# Nanobody variants against DegU

Our target is the bacterial transcriptional regulatory protein DegU.

Target sequence: MRVVIAEDQVLLREGLARLFVDGGHEVVAAVGDADHLLATVGGHRPDLVVVDIRMPPSFTDEGARAAREIKQVHPEVGVLVLSQHIETTHAVELVTLGGFGYLLKDRVLDVGEFLGAAQRVAAGGSALDPQVVAQLVSPAGGQGPLAELSEREREVLKLMAEGLTNTGIAKRLYLSERTVEAHVRHVLMKLRLPEGEDGHRRVLAVLAHLRETPVQ

Starting nanobody, numbered sequentially along the chain: EVQLLESGGGEVQPGGSLRLSCAASGFTVSSSTMSWYRQAPGKQREWVSTISPDGYLGYAESVKGRFTISRDNAKNTLYLQMSSLRAEDTAVYYCAKISVTGYGPLGGKRKEIYWGQGTLVTVKP

The predicted pose of the binder on its target:
């Protein structure tokens, strides 16, 4: 696949470029700031953009804003956001737009998982770092809205939020697809969500809502 | 069948104006991501402007402040109003429909770009 990298740290930028090239991919541009990233993406029309959430000029959320803008203007391009810290607000907001990945920078050290997530995002799927998912589904104090879920149901919800299909969940958990469908149904029932094709969007909406609601 | 037909290209003096049109059929312009691209001789096709279904407007830095993208939903037509034209704006301009389907983070996407035939804009020296 053809990749654009936006990362201000030179060593990480060069390391990312090498990882993609060694994985059989082409890095068509590598830039150190968010300025002109939208035009660079338009000019190269990559399969994937890898973007640091915090870049010059302000080092606040330029990467997250650029990621949203890229999806509005170039919706065919996959966007993988890297962050040094868990910032669940940005993670959930971006992932709900589809064709987004949000990974912690340490995930790059697991080359196989990193490139796998990048390829899923480039193909229009989604990826959410397991550590971010764990924070989103953690039952603070055991009294949160997710407290009714069993451990297996929590595992299923986490994998749904990471972007896996029922088939992918079945493979990951060594379960039949029918067993996974039953767990998905129970998760939706316990979260009081309707079954059907909208169920996955509702799971993500619930997780986004719970993140913004204080949990004791 | 998706069809895109550009018109309104021609020759213009530097500083002049042109309005490009893209008549669309087989889909609704207002519910699609619609873009203008251009290709100068010997160069790669480059992005110029986009209007999203929800009305977000995007412009390449080189045209910001000089070009305006718009649509007429009743005529199912996309427009590009170009003003303050420069020699570097000389290119074939393409209308594009960007089609992306799929569900959020749990579904795969299908992506496809439909192109018009192009209309030539020449800015004389």
């Amino acid at each position: 696949m053809r990749v654009v990298i936006a990362e201000d740290q030179v060593l990480l930028r060069e390391g990312l470029a090498r990882l993609f090239v060694d994985g059989g991919h082409e890095v068509v541009a590598a830039v150190g700031d968010a300025d002109h990233l939208l035009a660079t993406v338009g000019g190269h029309r990559p399969d994937l953009v890898v973007v640091d959430i915090r870049m010059p000029p302000s080092f606040t959320d330029e990467g997250a804003r650029a990621a949203r803008e890229i999806k509005q203007v170039h919706p065919e391009v996959g966007v993988l956001v890297l962050s040094q810290h868990i910032e669940t607000t940005h993670a959930v907001e971006l992932v709900t737009l589809g064709g987004f990945g949000y990974l912690l920078k340490d995930r790059v050290l697991d080359v196989g998982e990193f490139l796998g997530a990048a390829q899923r995002v480039a193909a229009g799927g989604s990826a959410l770092d397991p550590q971010v998912v764990a924070q989103l589904v953690s039952p603070a104090g055991g009294q949160g809205p997710l407290a009714e879920l069993s451990e297996r149901e929590r595992e299923v919800l986490k994998l749904m939020a990471e972007g896996l299909t029922n088939t992918g969940i079945a493979k990951r958990l060594y379960l039949s697809e029918r067993t996974v469908e039953a767990h998905v149904r129970h998760v939706l029932m316990k979260l009081r969500l309707p079954e059907g094709e909208d169920g996955h969007r509702r799971v993500l909406a619930v997780l986004a809502h719970l993140r913004e609601t204080p949990v004791q | 069948e998706v069809q895109l037909l550009e018109s309104g290209g021609g020759e213009v003096q530097p500083g002049g104006s042109l309005r490009l049109s893209c008549a669309a059929s087989g889909f609704t312009v207002s519910s699609s991501t619609m873009s203008w691209y251009r290709q100068a001789p010997g160069k790669q096709r480059e992005w110029v402007s986009t209007i999203s279904p929800d009305g977000y407007l995007g412009y390449a830095e080189s045209v910001k402040g000089r070009f305006t993208i718009s649509r007429d939903n009743a005529k199912n037509t996309l427009y590009l109003q170009m003003s303050s034209l420069r020699a570097e704006d000389t290119a074939v301009y393409y209308c594009a429909k960007i089609s992306v389907t799929g569900y959020g983070p749990l579904g795969g996407k299908r992506k496809e770009i439909y192109w018009g035939q192009g209309t030539l804009v020449t800015v004389k020296p």

Every structure and binding outcome here is a computational estimate, and none has been measured.

## The CDR3 loop

Mutant p.Pro105Ile is predicted to lower affinity relative to the starting design, our first reference. The binder's Pro105 only grazes target Ser126 and Gly163, and the mutant cannot be placed reliably. Proline's ring may matter for holding the loop's shape.

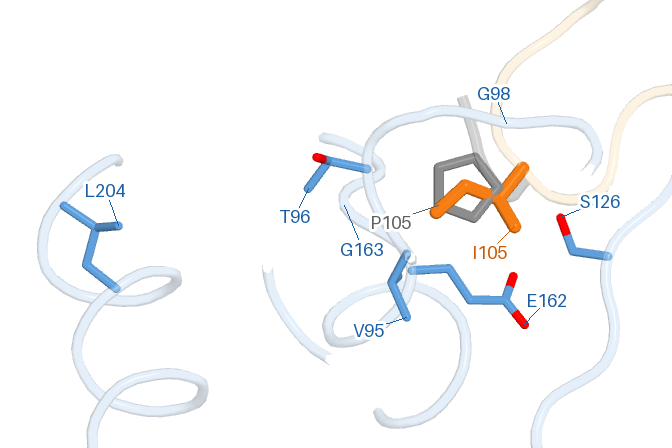
Edit p.Pro105Ile, with the old side chain gray, the new one orange, and target residues, including Ser126 and Gly163, blue. Each close-up shows one of several predicted models, with close polar atoms joined by dashes; the description keeps to bonds found in a majority of the models.

Per the model, p.Lys109Arg probably leaves affinity about the same. Both side chains rest against target Gly124. Arginine sits near the target's positive Lys71, perhaps offsetting a new hydrogen bond from binder Lys111 to the backbone of target Ala122. We keep lysine.

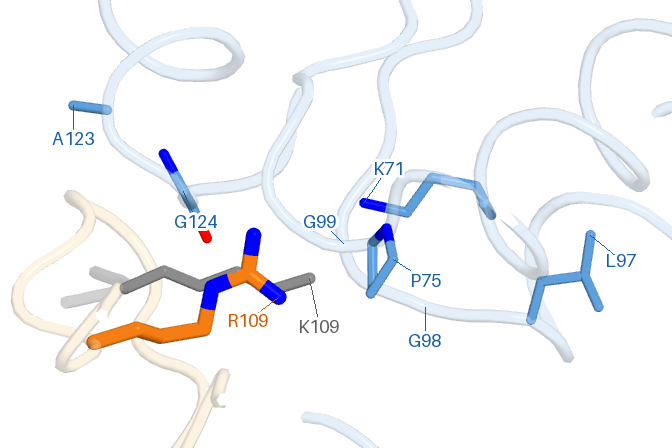
Edit p.Lys109Arg with target Lys71 and Gly124.

Predicted binding by p.Lys109Leu trails the reference by a wide margin. Where lysine meets target Gly124, leucine yields no dependable complex. Since arginine is tolerated, this position seems to need a long, positive side chain.

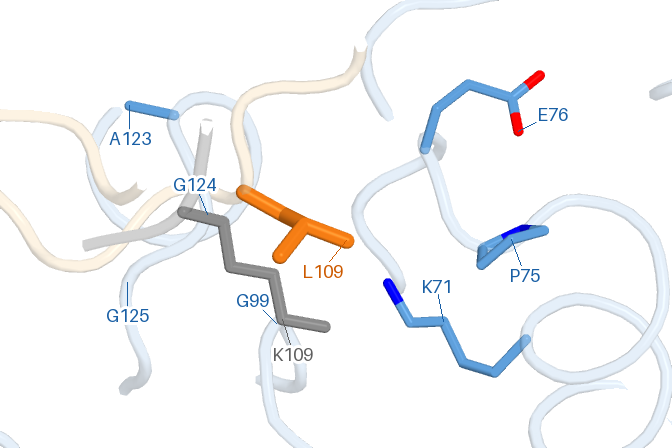
Edit p.Lys109Leu, laid onto the reference pose, with target Ala123 and Gly124.

## CDR1 and CDR2

For p.Ser35Leu, computed affinity declines sharply. The binder's Ser35 just brushes target Val73, and the mutant's placement is uncertain. There may be too little room for leucine.

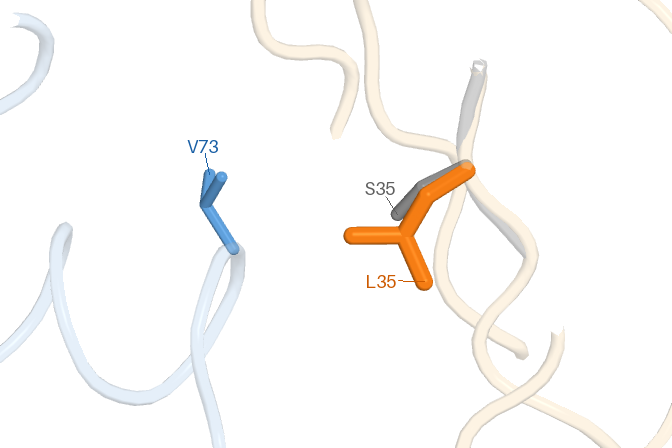
Edit p.Ser35Leu, laid onto the reference pose, with target Val73.

With p.Gly58Leu, expected affinity is far lower than the reference's. The binder's Gly58 also skims target Val73, and leucine gives no convincing arrangement. Added bulk could crowd the interface, or the backbone may need glycine's freedom.

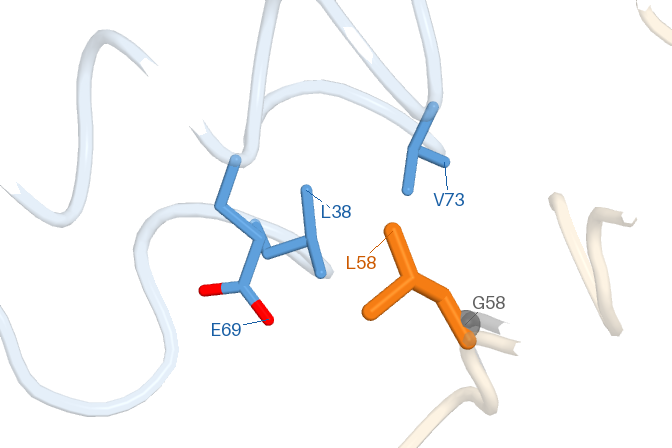
Edit p.Gly58Leu, laid onto the reference pose, with target Leu38, Glu69 and Val73.

Let's talk about p.Thr50Ile. It badly hurts predicted binding. The binder's Thr50 lies against target Val73, so a greasier residue might seem suitable, yet the mutant finds no reliable fit. Threonine's smaller size or its hydroxyl probably matters.

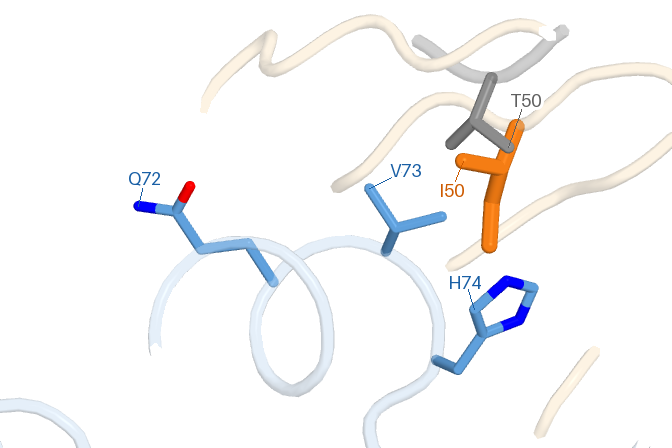
Edit p.Thr50Ile with target Gln72, Val73 and His74.

## Along CDR3

Mutant p.Gly107Asp is predicted to preserve affinity. Glycine lightly touches target Gly124 and Gly125, while aspartate makes no lasting contact. Binder Thr50 and Lys111 gain hydrogen bonds to the backbones of target Val73 and Ala122, respectively, without a net benefit, so the reference stands.

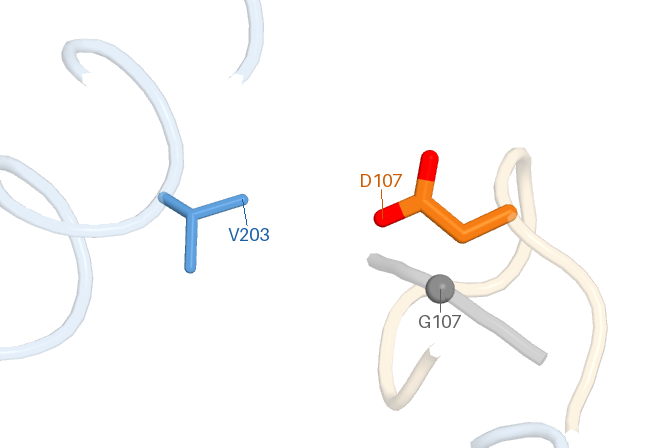
Edit p.Gly107Asp with target Val203.

Per the model, p.Lys111Glu probably lowers affinity a great deal. The binder's Lys111 lies against target Glu76, and the mutant has no trustworthy bound structure. Reversing the charge plausibly turns attraction into repulsion.

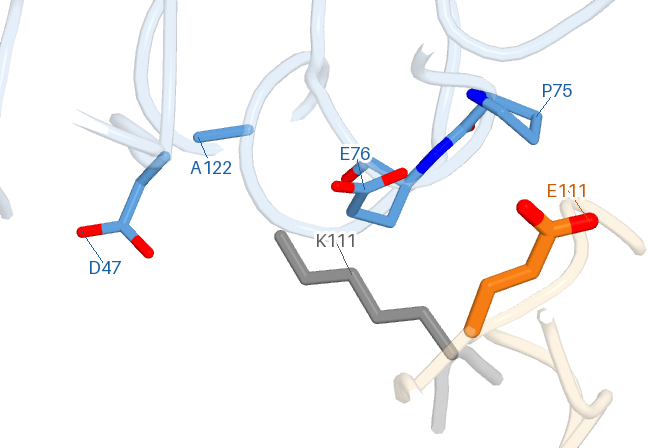
Edit p.Lys111Glu, laid onto the reference pose, with target Asp47 and Glu76.

Modelled binding by p.Tyr103Phe surpasses that of the reference. Tyrosine has no stable partner, whereas phenylalanine settles against target Gly98, Gly99 and Gly124. Glycines leave backbone exposed, and a ring without a hydroxyl may be easier to bury there.

The whole binder also shifts. Its Trp47 leaves target Leu38, and its Tyr56 loses a hydrogen bond to target Glu69 and contact with target Val73. Even so, this mutant becomes the reference.

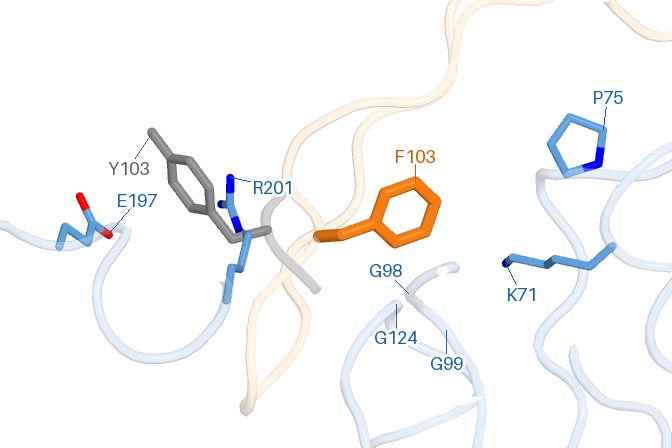
Edit p.Tyr103Phe with target Gly98, Gly99 and Gly124.

## CDR2 and the facing helix

For p.Tyr56Arg, predicted affinity declines steeply. The binder's Tyr56 leans on Glu69 and Gln72 in a target helix. Arginine might be expected to pair with that glutamate, but no credible complex emerges. Its length, or the target's nearby Arg68, could be the obstacle.

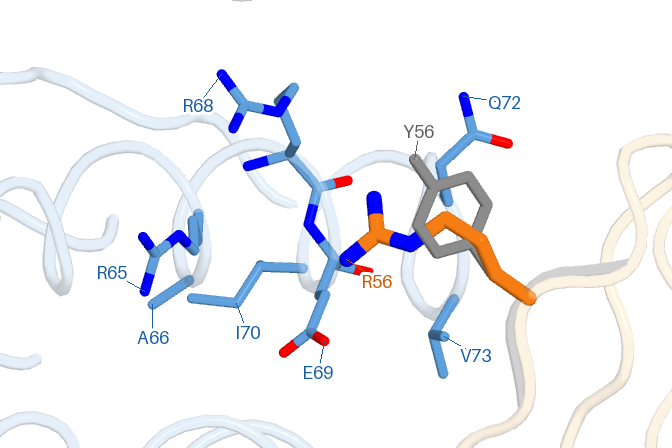
Edit p.Tyr56Arg, laid onto the reference pose, with target Arg68, Glu69 and Gln72.

With p.Tyr56Thr, computed affinity is higher than the reference's. Threonine keeps the contacts with target Glu69 and Gln72 and adds Val73. Binder Asp54 now meets target Gln72, although binder Ser52 loses its hydrogen bond to that residue and binder Trp47 leaves target Val73. A compact side chain may fit this helix better than either longer one. We carry the edit forward alongside p.Tyr103Phe.

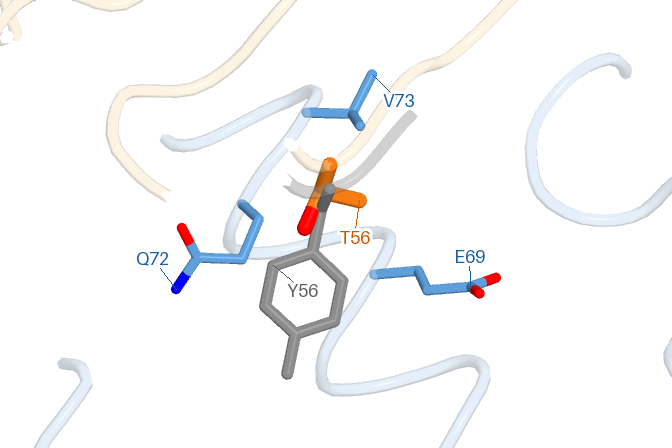
Edit p.Tyr56Thr with target Glu69, Gln72 and Val73.

## CDR3 and the target's glycine-rich loops

Let's talk about p.Pro105Gly. It hurts predicted binding. In the current reference, proline presses against target Gly163 and Arg202, while glycine only skirts target Gly124, Gly125 and Thr165. Binder Phe103 loses target Gly99 and Gly124, and binder Leu106 loses target Thr165. Together with the isoleucine result, this suggests that proline's rigidity positions its neighbours.

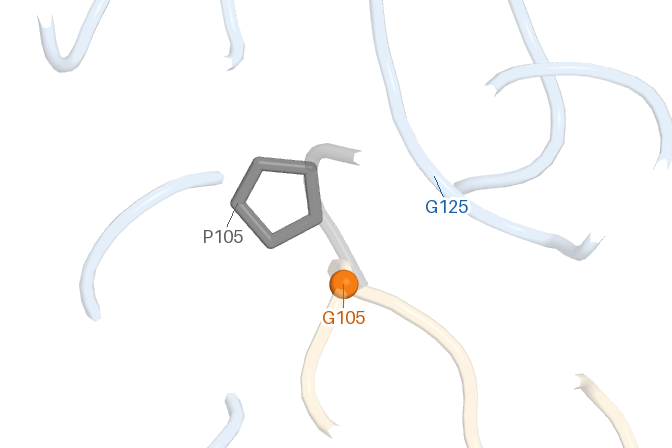
Edit p.Pro105Gly, with the old binder laid onto the new pose, and target Gly125.

Mutant p.Gly102Arg is modelled as affinity-preserving. Glycine has no persistent contact, but arginine hydrogen-bonds to the backbone of target Pro75 and covers target Gly98, Gly99 and Gly124. Binder Phe103 gives up the last two, and the new positive charge sits close to target Lys71. Gains and costs appear to cancel, so the reference stays.

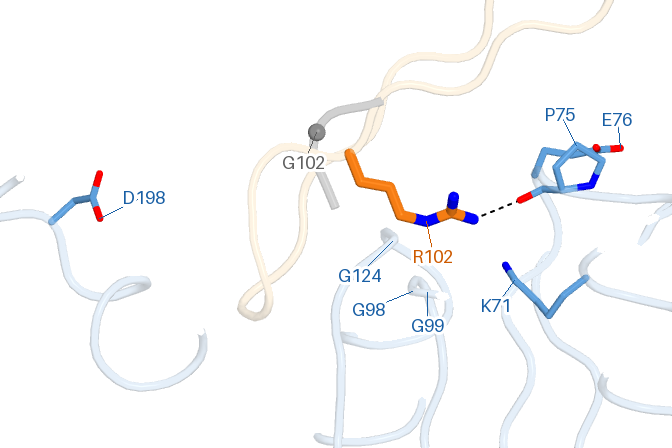
Edit p.Gly102Arg with target Lys71, Pro75, Gly98, Gly99 and Gly124.

Per the model, p.Gly102Tyr probably boosts affinity. Like arginine, tyrosine covers the three target glycines and hydrogen-bonds to the backbone of target Pro75. It also hydrogen-bonds to target Lys71, which may explain the difference: a neutral hydroxyl can accept a bond where a positive group is repelled. Binder Phe103 again loses target Gly99 and Gly124, and binder Lys109 loses a backbone hydrogen bond with target Ala123. We keep this edit.

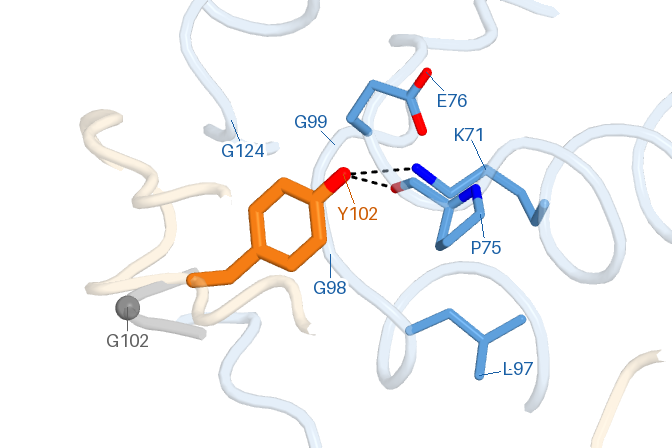
Edit p.Gly102Tyr, with the old binder laid onto the new pose, and target Lys71, Pro75, Gly98, Gly99 and Gly124.

## The whole interface

The best design is p.Tyr56Thr + p.Gly102Tyr + p.Tyr103Phe. It has a confidently modelled interface and is predicted to bind far better than the start.

Final sequence: EVQLLESGGGEVQPGGSLRLSCAASGFTVSSSTMSWYRQAPGKQREWVSTISPDGTLGYAESVKGRFTISRDNAKNTLYLQMSSLRAEDTAVYYCAKISVTYFGPLGGKRKEIYWGQGTLVTVKP

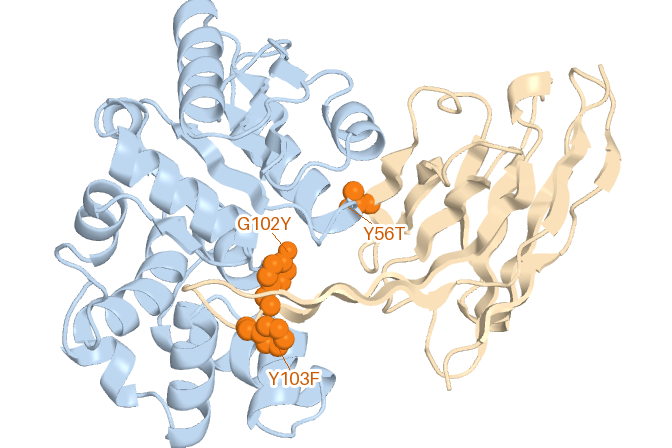
The final complex, with the target pale blue, the binder pale orange, and side chains that differ from the start as orange spheres.

So what does DegU want? At its glycine-rich loops, the predictions favor neutral aromatic residues in CDR3: phenylalanine at binder position 103, and tyrosine at 102 to cover the glycines and bond with target Lys71 and Pro75. Along the helix carrying target Glu69, Gln72 and Val73, they favor compact polar residues, namely binder Thr50 and Thr56, with binder Asp54 forming a salt bridge to target Arg68.

They also favor keeping the binder's Pro105, a long positive side chain at 109, and Lys111, which ends up in a salt bridge with target Glu76. In the binder, they argue against greasy bulk at 35, 50 and 58, arginine at 56, leucine at 109 and glutamate at 111.